# Recognition of ClpS by an antibody Fv

The target is the ATP-dependent Clp protease adapter protein ClpS from a Nitrospirota bacterium.

Target sequence: MAAITLPDTSFETVGGFREDLAPLYNVVFHNDDATTMEFVVFILVSLYQHEIDSAVRLMYEVHSTGAAVVATLPLEVAELKKDQTHAAARSKRYPLTCTIEPA

Starting Fv, numbered sequentially along each chain: VH: EVQLVESGGGLVQPGGSLRLSCAASGFTFSDYDMSWVRQAPGKGPEWVANIDPDGDETHYVDSVKGRFTISRDNAKNSLYLQMNSLRAEDTAVYYCARVSKKSRVMEYWGQGTLVTVSS VL: DIQMTQSPSSLSASVGDRVTVTCRASEFIIVFVNWYQQKPGKAPKVLIYASAFLQSGVPSRFSGSGSGTDFTLTISSLQPEDFATYYCQQTQDATPTFGQGTKLEIK

Predicted complex (target, then binder):
């Protein structure tokens, strides 16, 4: 209970007090013709901390459908992950590209 | 049509040398990793060596390191395997193979060339 | 090196049968196992890559599955042209290795 519901007061307010839920952004991986499937799984585990099973499912989704949302994060963190993803890929000369879009 | 044609196989004595060639056509040869794979009579395939598109990185199975050298000439669309200090256990059909960019599977293979190392 | 061990070594089956070939890795492999078919006198031909994806042009009766150490190739309804030897291969590391093969004979 009890804090239930109590609306009022209970407690949460949208927009005023609550630290505004920072707007969330999707980080989206895009398929390409040269990044290895192994590298995609590696990045999903090492940089995005996915469990191996979820990294494989996401890699399969990118390969099969062309794109996958791999994380949903506040903008500043999403931008950092995007930059880190691109840096890691380019160090191996892979064209792996990710983009950010509002969730 | 992707084609890979190996040549240069034959009979050679132990300690001898042989150079295999693979002529590639039907694709942009300089875009792909290429491998040599061998298959001894009655056995499964064994990967031997790989070379990246630019020729800058090479990898070898331990049993051939120091004896075999993989190389490529992208201007001639050709892959090579220089085999030195040959041993009886090197007897096999040697295939060249094109490696998929994404899946790393060996998706196209030539017909193979037979190397026999025997006294 | 990662060893790939196939079972059975050979197998006889009838046209229309469901056939399963297995491959066990000596250490953990995420999903990077490929399957090849080889007929006498020919080079190997790719069937399956990354454990589960069908190579272009391969009939849909072939399928693959597995992760970790145990991987499977299945033919859902065996056809006369499926008489061949089947090989698994890992490509997880820089030194790919093949299994020793499973010979499929059609009764």
């Amino acid at each position: 209970m009890a804090a239930i519901t109590l609306p009022d007061t209970s407690f949460e307010t949208v927009g005023g007090f609550r630290e505004d839920l920072a707007p969330l952004y999707n980080v989206v991986f895009h398929n390409d013709d040269a990044t290895t499937m192994e590298f995609v799984v590696f990045i999903l585990v090492s940089l995005y901390q996915h469990e191996i099973d979820s990294a494989v499912r996401l890699m399969y989704e990118v390969h099969s459908t062309g794109a996958a949302v791999v994380a949903t994060l506040p903008l500043e963190v999403a931008e950092l992950k995007k930059d880190q993803t691109h840096a890691a890929a380019r160090s191996k000369r892979y064209p792996l590209t990710c983009t950010i879009e509002p969730a | 049509e992707v084609q890979l044609v190996e040549s240069g196989g034959g009979l050679v004595q132990p300690g001898g040398s042989l150079r295999l060639s693979c002529a590639a056509s039907g694709f942009t040869f300089s875009d792909y990793d290429m491998s040599w794979v061998r298959q001894a009579p009655g056995k499964g395939p064994e990967w031997v060596a790989n070379i990246d598109p630019d020729g800058d990185e090479t990898h070898y199975v331990d049993s051939v390191k120091g004896r075999f050298t993989i190389s490529r000439d992208n201007a001639k669309n050709s892959l090579y395997l220089q085999m030195n200090s040959l041993r009886a256990e090197d007897t096999a059909v040697y295939y060249c193979a094109r490696v998929s960019k994404k899946s790393r599977v060996m998706e196209y293979w030539g017909q193979g060339t037979l190397v026999t190392v025997s006294s | 090196d990662i060893q790939m061990t196939q079972s059975p070594s050979s197998l006889s089956a009838s046209v229309g049968d469901r056939v399963t070939v297995t491959c066990r890795a000596s250490e953990f492999i995420i999903v990077f196992v490929n399957w090849y078919q080889q007929k006498p006198g020919k080079a190997p031909k790719v069937l399956i890559y990354a454990s589960a994806f069908l190579q272009s042009g391969v009939p849909s009766r072939f399928s693959g599955s597995g992760s970790g150490t145990d991987f499977t190739l299945t033919i859902s309804s065996l056809q006369p042209e499926d008489f061949a030897t089947y090989y698994c291969q890992q490509t997880q590391d820089a030194t790919p290795t093949f299994g020793q093969g499973t010979k499929l004979e059609i009764k």

Every structure and every effect on binding described here comes from computation rather than experiment.

## CDR-L1 and CDR-H3

The first variant combines heavy-chain R104Y with light-chain V31R. Versus the starting design, it is probably by far the weaker binder. Originally, heavy-chain Arg104 rests against target Thr36, and light-chain Val31 against target Val56 and Tyr60. The variant cannot be placed reliably on the target. A long, charged arginine may suit that hydrophobic patch poorly, but either substitution could be responsible.

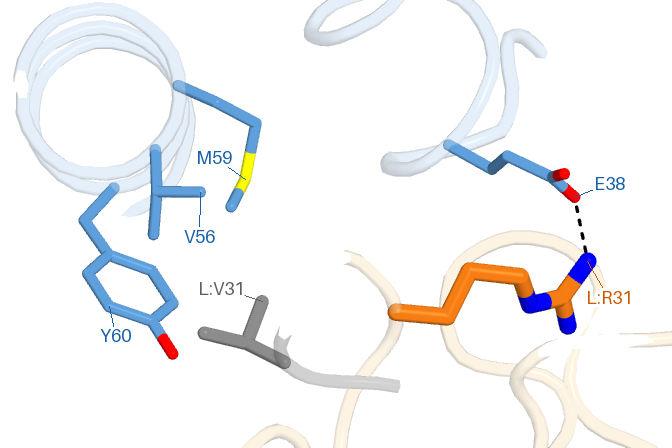
Light-chain V31R, with the old side chain gray, the new one orange, and target Glu38, Val56, Met59 and Tyr60 blue. Only one of the repeated predictions is pictured each time, with dashes for its possible hydrogen bonds; the text goes by what most predictions agree on, which may be fewer bonds.

Calculations indicate that light-chain I29V favors complex formation. Neither isoleucine nor the shorter valine makes steady contact with the target, and neighboring light-chain Ile30 loses its contact with target Ile52, so the contacts do not explain the gain. This variant becomes the template, the best design so far and the background for further substitutions.

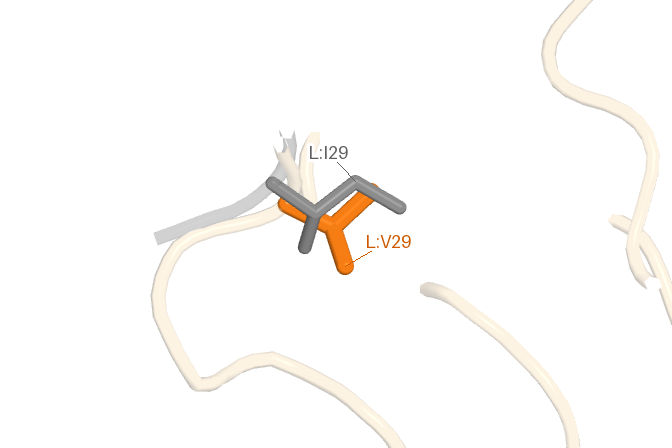
Light-chain I29V, with no target residue close enough to draw.

Heavy-chain K102Y, when placed in the template, shifts predicted binding very unfavorably. Lys102 hydrogen-bonds to target Asn31, His63 and the backbone of Asp32, lies along Asp32 to Ala34, and pairs its own backbone with that of Met37. With tyrosine, no dependable binding mode emerges. A rigid ring presumably cannot reach these polar partners as a flexible, cationic chain does. Lysine stays.

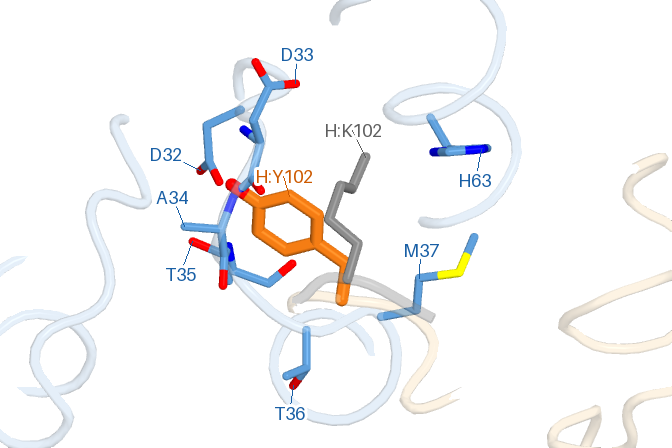
Heavy-chain K102Y laid onto the earlier design's pose, with target Asp32 to Met37 and His63.

The variant with heavy-chain S103V and light-chain F32H, modelled in complex with the target, is seemingly a much weaker binder. Val103 leans on target Met37, which serine only grazes. His32 adds hydrogen bonds to target Glu38 but gives up phenylalanine's contacts with Val41 and Met59. Heavy-chain Arg104 gains a salt bridge to Glu38, yet its loop loses packing on target Ala34 and Thr36 and the backbone bond to Met37. The new contacts apparently fail to repay these losses, though the substitutions' effects cannot be separated. Neither is kept.

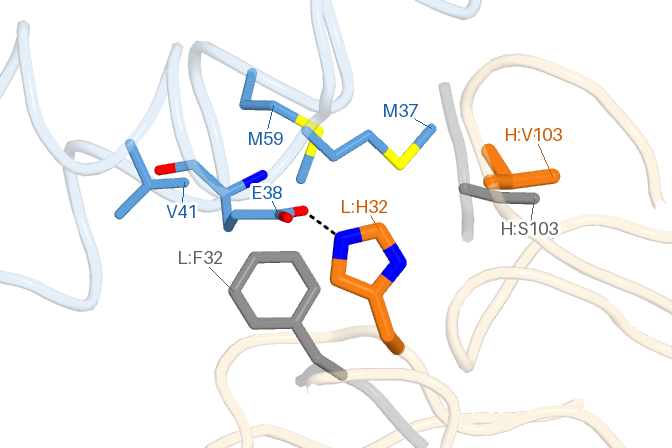
Light-chain F32H and heavy-chain S103V, with target Met37, Glu38, Val41 and Met59.

## CDR-L2 and its surroundings

Scoring light-chain A52Q suggests essentially unchanged predicted binding. Alanine only brushes target Tyr60, whereas glutamine lies against it and forms a hydrogen bond. The cost of ordering and desolvating a flexible polar side chain may cancel the benefit. The template is unchanged.

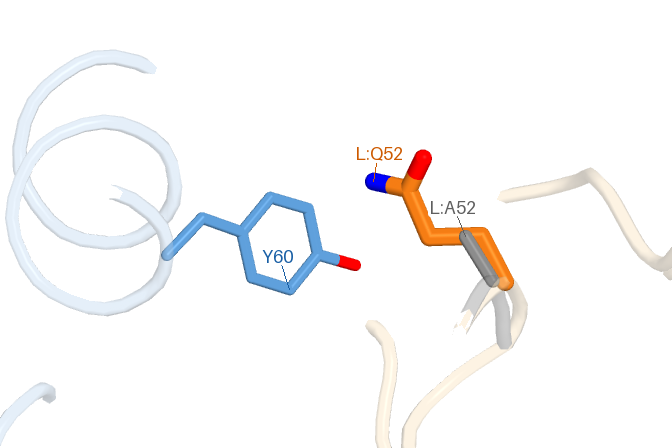
Light-chain A52Q beside target Tyr60.

Following heavy-chain S103R and light-chain Y49W, the Fv is predicted to bind far more weakly. In the template, the framework residue Tyr49 contacts target Met37 and hydrogen-bonds to His63, while Ser103 skims Met37 and Glu38. The variant adopts a different pose, in which both new residues merely graze target Ile52. One or both may be too bulky for the original fit, and the pair is dropped.

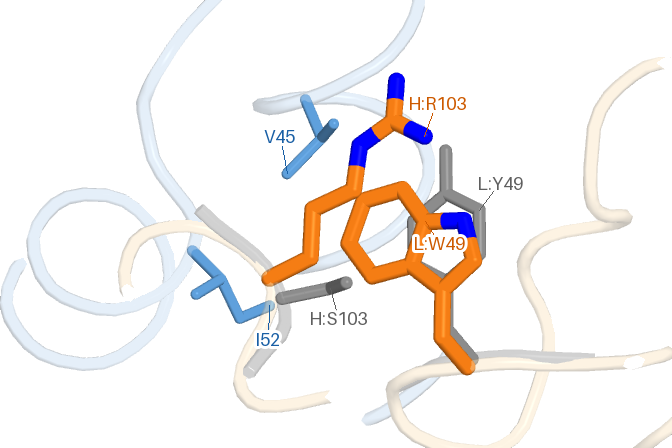
Light-chain Y49W and heavy-chain S103R, with the old binder laid onto the new pose near target Val45 and Ile52.

Versus the template, the variant pairing light-chain A52Q with light-chain F53L is probably the stronger binder in the model. Gln52 rests on target Tyr60, and Leu53 keeps phenylalanine's contacts with target Met37, Tyr60 and His63. Heavy-chain Arg104 gains a salt bridge to target Glu38, while light-chain Val31 and Ala50 lose their packing on Tyr60 and Met37, respectively. Since A52Q alone is neutral, the leucine appears to matter, either by itself or together with glutamine. Both enter the template.

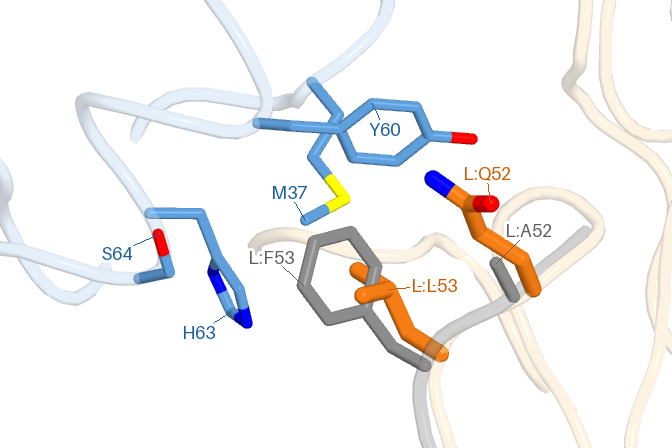
Light-chain F53L and A52Q, with target Met37, Tyr60, His63 and Ser64.

Calculations indicate that light-chain Q52F disfavors complex formation. Both side chains lie against target Tyr60, so the contacts offer no clear reason, although a polar amide may be better suited to this site than a hydrophobic ring. Glutamine is retained.

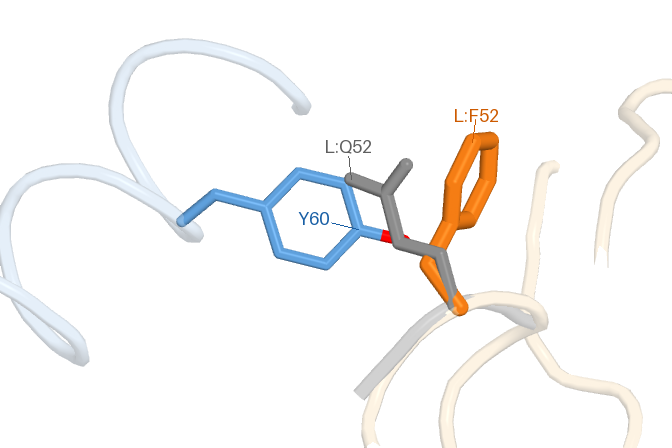
Light-chain Q52F beside target Tyr60.

## CDR-H3 and CDR-L3

Heavy-chain M106F, when placed in the template, leaves predicted binding about where it was. Neither hydrophobic side chain engages the target consistently, which plausibly accounts for the indifference. Methionine stays.

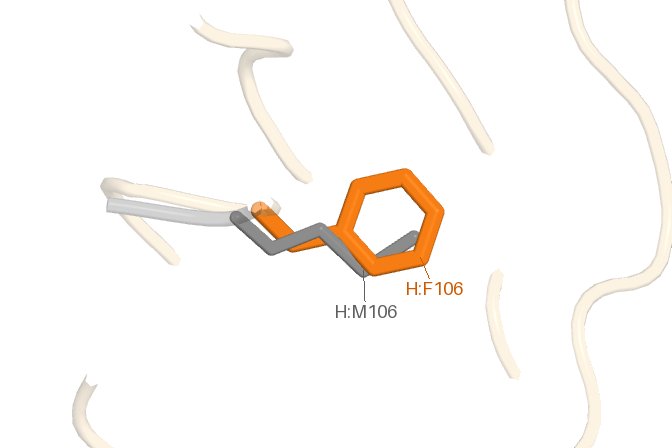
Heavy-chain M106F, with no target residue near enough to show.

The light-chain A94D variant, modelled with the target, is seemingly no different as a binder. Alanine has no steady partner on the target, and the added carboxylate finds none. The substitution is not carried forward.

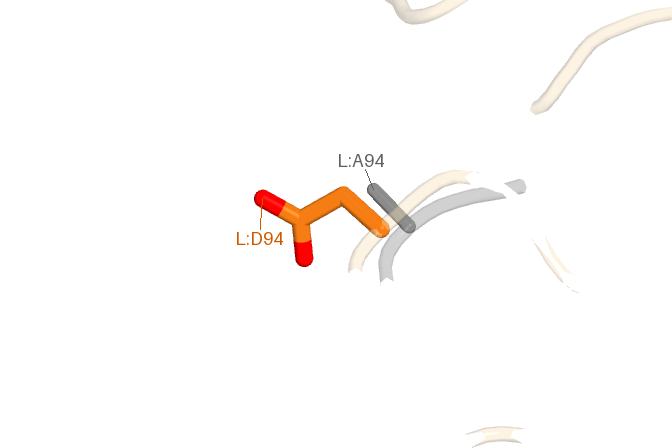
Light-chain A94D, with no target residue within drawing range.

Scoring heavy-chain S100N with heavy-chain E107D suggests little change in expected binding. Neither position holds a lasting target contact before or after. Heavy-chain Lys102 loses its packing on target Ala34 but keeps its hydrogen bonds, which may be the more important part of its grip. The template stands.

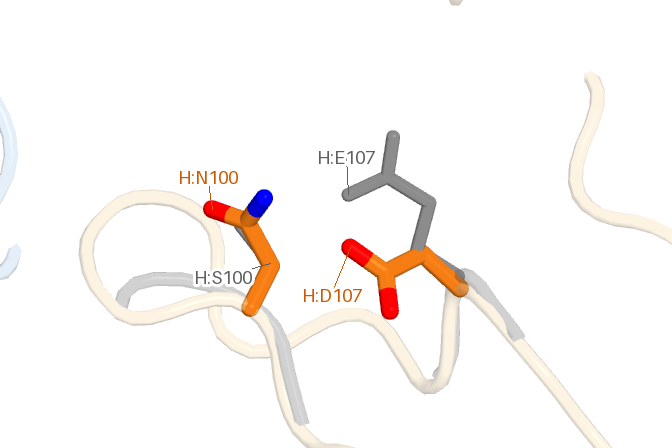
Heavy-chain S100N and E107D, with no target residue close enough to draw.

## Around the target helices

Following light-chain A50Y, the Fv is predicted to bind much more weakly. The backbone hydrogen bond to target Tyr60 survives, and tyrosine adds packing on target Met37 and Glu38 and a hydrogen bond to the latter. Light-chain Val31 also regains Tyr60. However, light-chain Phe32 loses target Met59, and light-chain Tyr49 loses Met37. The large ring probably makes its contacts by crowding its neighbors, and alanine is retained.

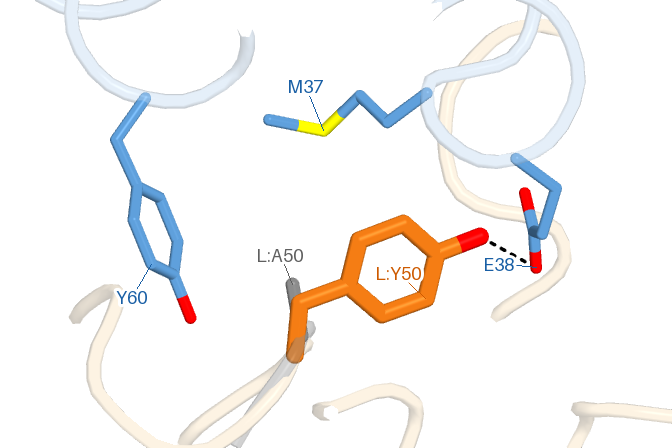
Light-chain A50Y, with target Met37, Glu38 and Tyr60.

Versus the template, the variant with heavy-chain D54N and light-chain F32I is expected to be a far weaker binder. Neutral Asn54 forfeits the salt bridge to target Arg93. Ile32 reaches only target Met37, whereas phenylalanine also covers Glu38, Val41 and Met59. Heavy-chain Lys101 and Arg104 lose contacts as well. Lost charge pairing, lost packing or both could explain the drop, and neither substitution is kept.

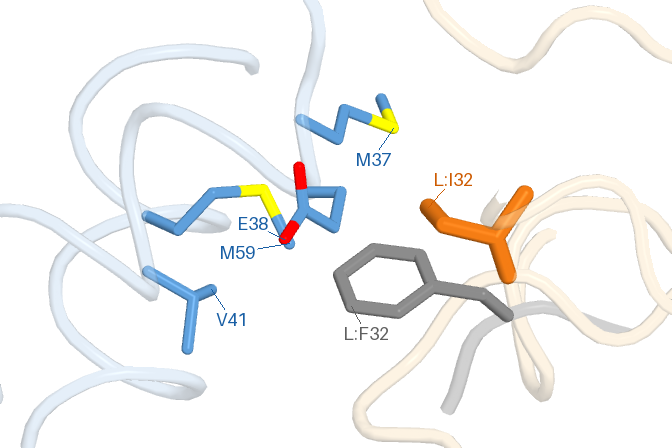
Light-chain F32I, with target Met37, Glu38, Val41 and Met59.

Calculations indicate that light-chain F28L is roughly neutral toward complex formation. Phenylalanine sits against target Ile52, which leucine scarcely reaches, while light-chain Val31 recovers target Tyr60. The Ile52 contact may be worth little, or the changes may offset each other. Phenylalanine remains.

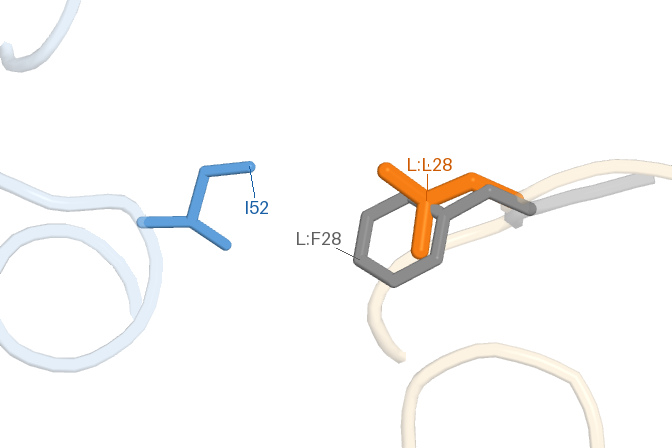
Light-chain F28L beside target Ile52.

Light-chain Q92H, when placed in the template, shifts predicted binding favorably. Glutamine has no steady target contact, but histidine lies against target Glu38 and hydrogen-bonds to it. Glu38 in turn gives up its salt bridge with heavy-chain Arg104 and its hydrogen bond with light-chain Thr91, and light-chain Tyr49 loses packing on target His63. The imidazole, offering both a donor and a flat surface, may be the better partner for this glutamate. His92 joins the template.

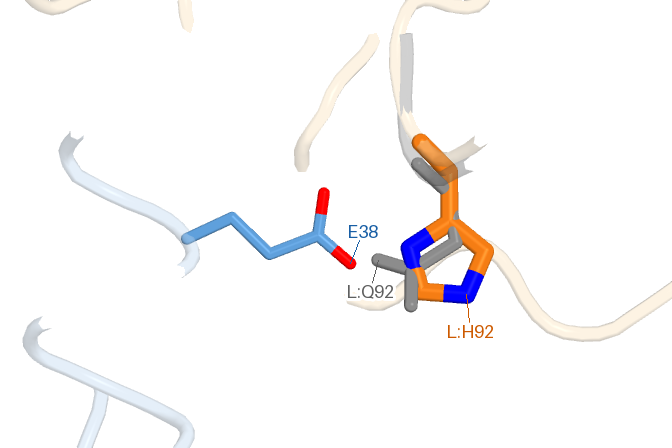
Light-chain Q92H beside target Glu38.

The variant with heavy-chain K102R and light-chain A50V, modelled in the complex, is seemingly about as good a binder as the template. Arginine reproduces lysine's contacts, consistent with a site that accepts long, cationic hydrogen-bond donors. Val50 keeps the backbone bond to target Tyr60 and adds packing there, but light-chain Tyr49 loses target Met37 and its hydrogen bond to His63. Gains and losses may balance, and the pair is not adopted.

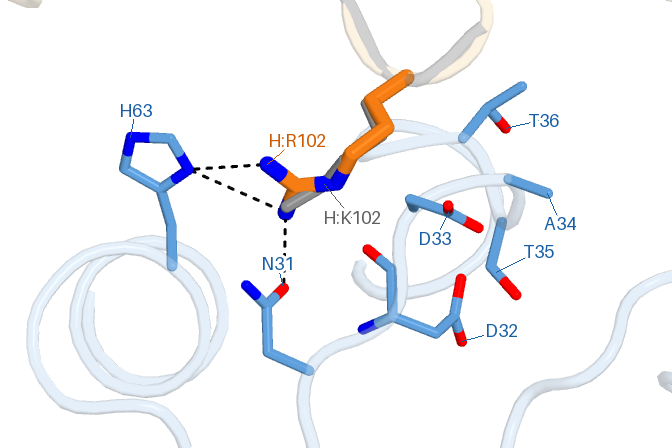
Heavy-chain K102R, with target Asn31 to Thr36 and His63.

## The interface as a whole

The best design carries light-chain I29V, A52Q, F53L and Q92H with an unchanged heavy chain, and is predicted to bind far better than the starting Fv.

Final sequence: VH: EVQLVESGGGLVQPGGSLRLSCAASGFTFSDYDMSWVRQAPGKGPEWVANIDPDGDETHYVDSVKGRFTISRDNAKNSLYLQMNSLRAEDTAVYYCARVSKKSRVMEYWGQGTLVTVSS VL: DIQMTQSPSSLSASVGDRVTVTCRASEFVIVFVNWYQQKPGKAPKVLIYASQLLQSGVPSRFSGSGSGTDFTLTISSLQPEDFATYYCQQTHDATPTFGQGTKLEIK

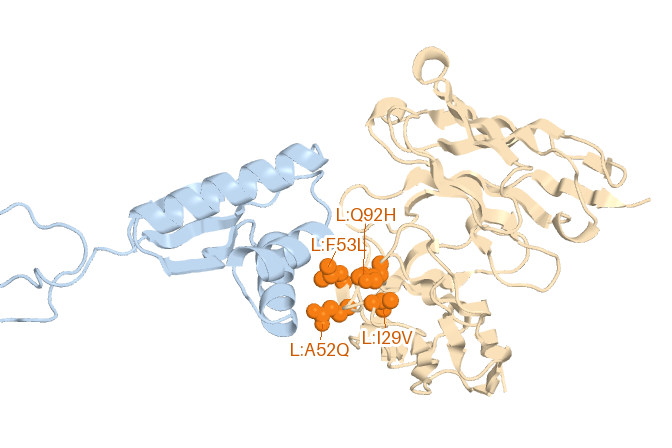
The final complex, with the target pale blue, the binder pale orange and the side chains that differ from the start as orange spheres.

On the heavy chain, the predictions favor a long, positively charged donor at position 102, bonding to target Asn31, the Asp32 backbone and His63. Lysine serves, and arginine appears tolerated. Heavy-chain Asp54 opposite target Arg93, a small Ser103 and Arg104 on target Thr36 also seem worth keeping, although each is altered only alongside another substitution.

On the light chain, they favor a largely hydrophobic surface against the target helices: Phe32 on target Met37, Glu38 and Val41, Val31 on target Val56 and Tyr60, and Tyr49 between target Met37 and His63. That evidence also comes from paired substitutions. Light-chain Gln52 with Leu53 suits the area around target Tyr60, light-chain His92 suits target Glu38, and light-chain Val29 helps without steady contact.

The predictions argue against tyrosine at heavy-chain 102 or light-chain 50 and phenylalanine at light-chain 52. More generally, an added contact here deserves caution when it comes at the expense of established packing around target Met37.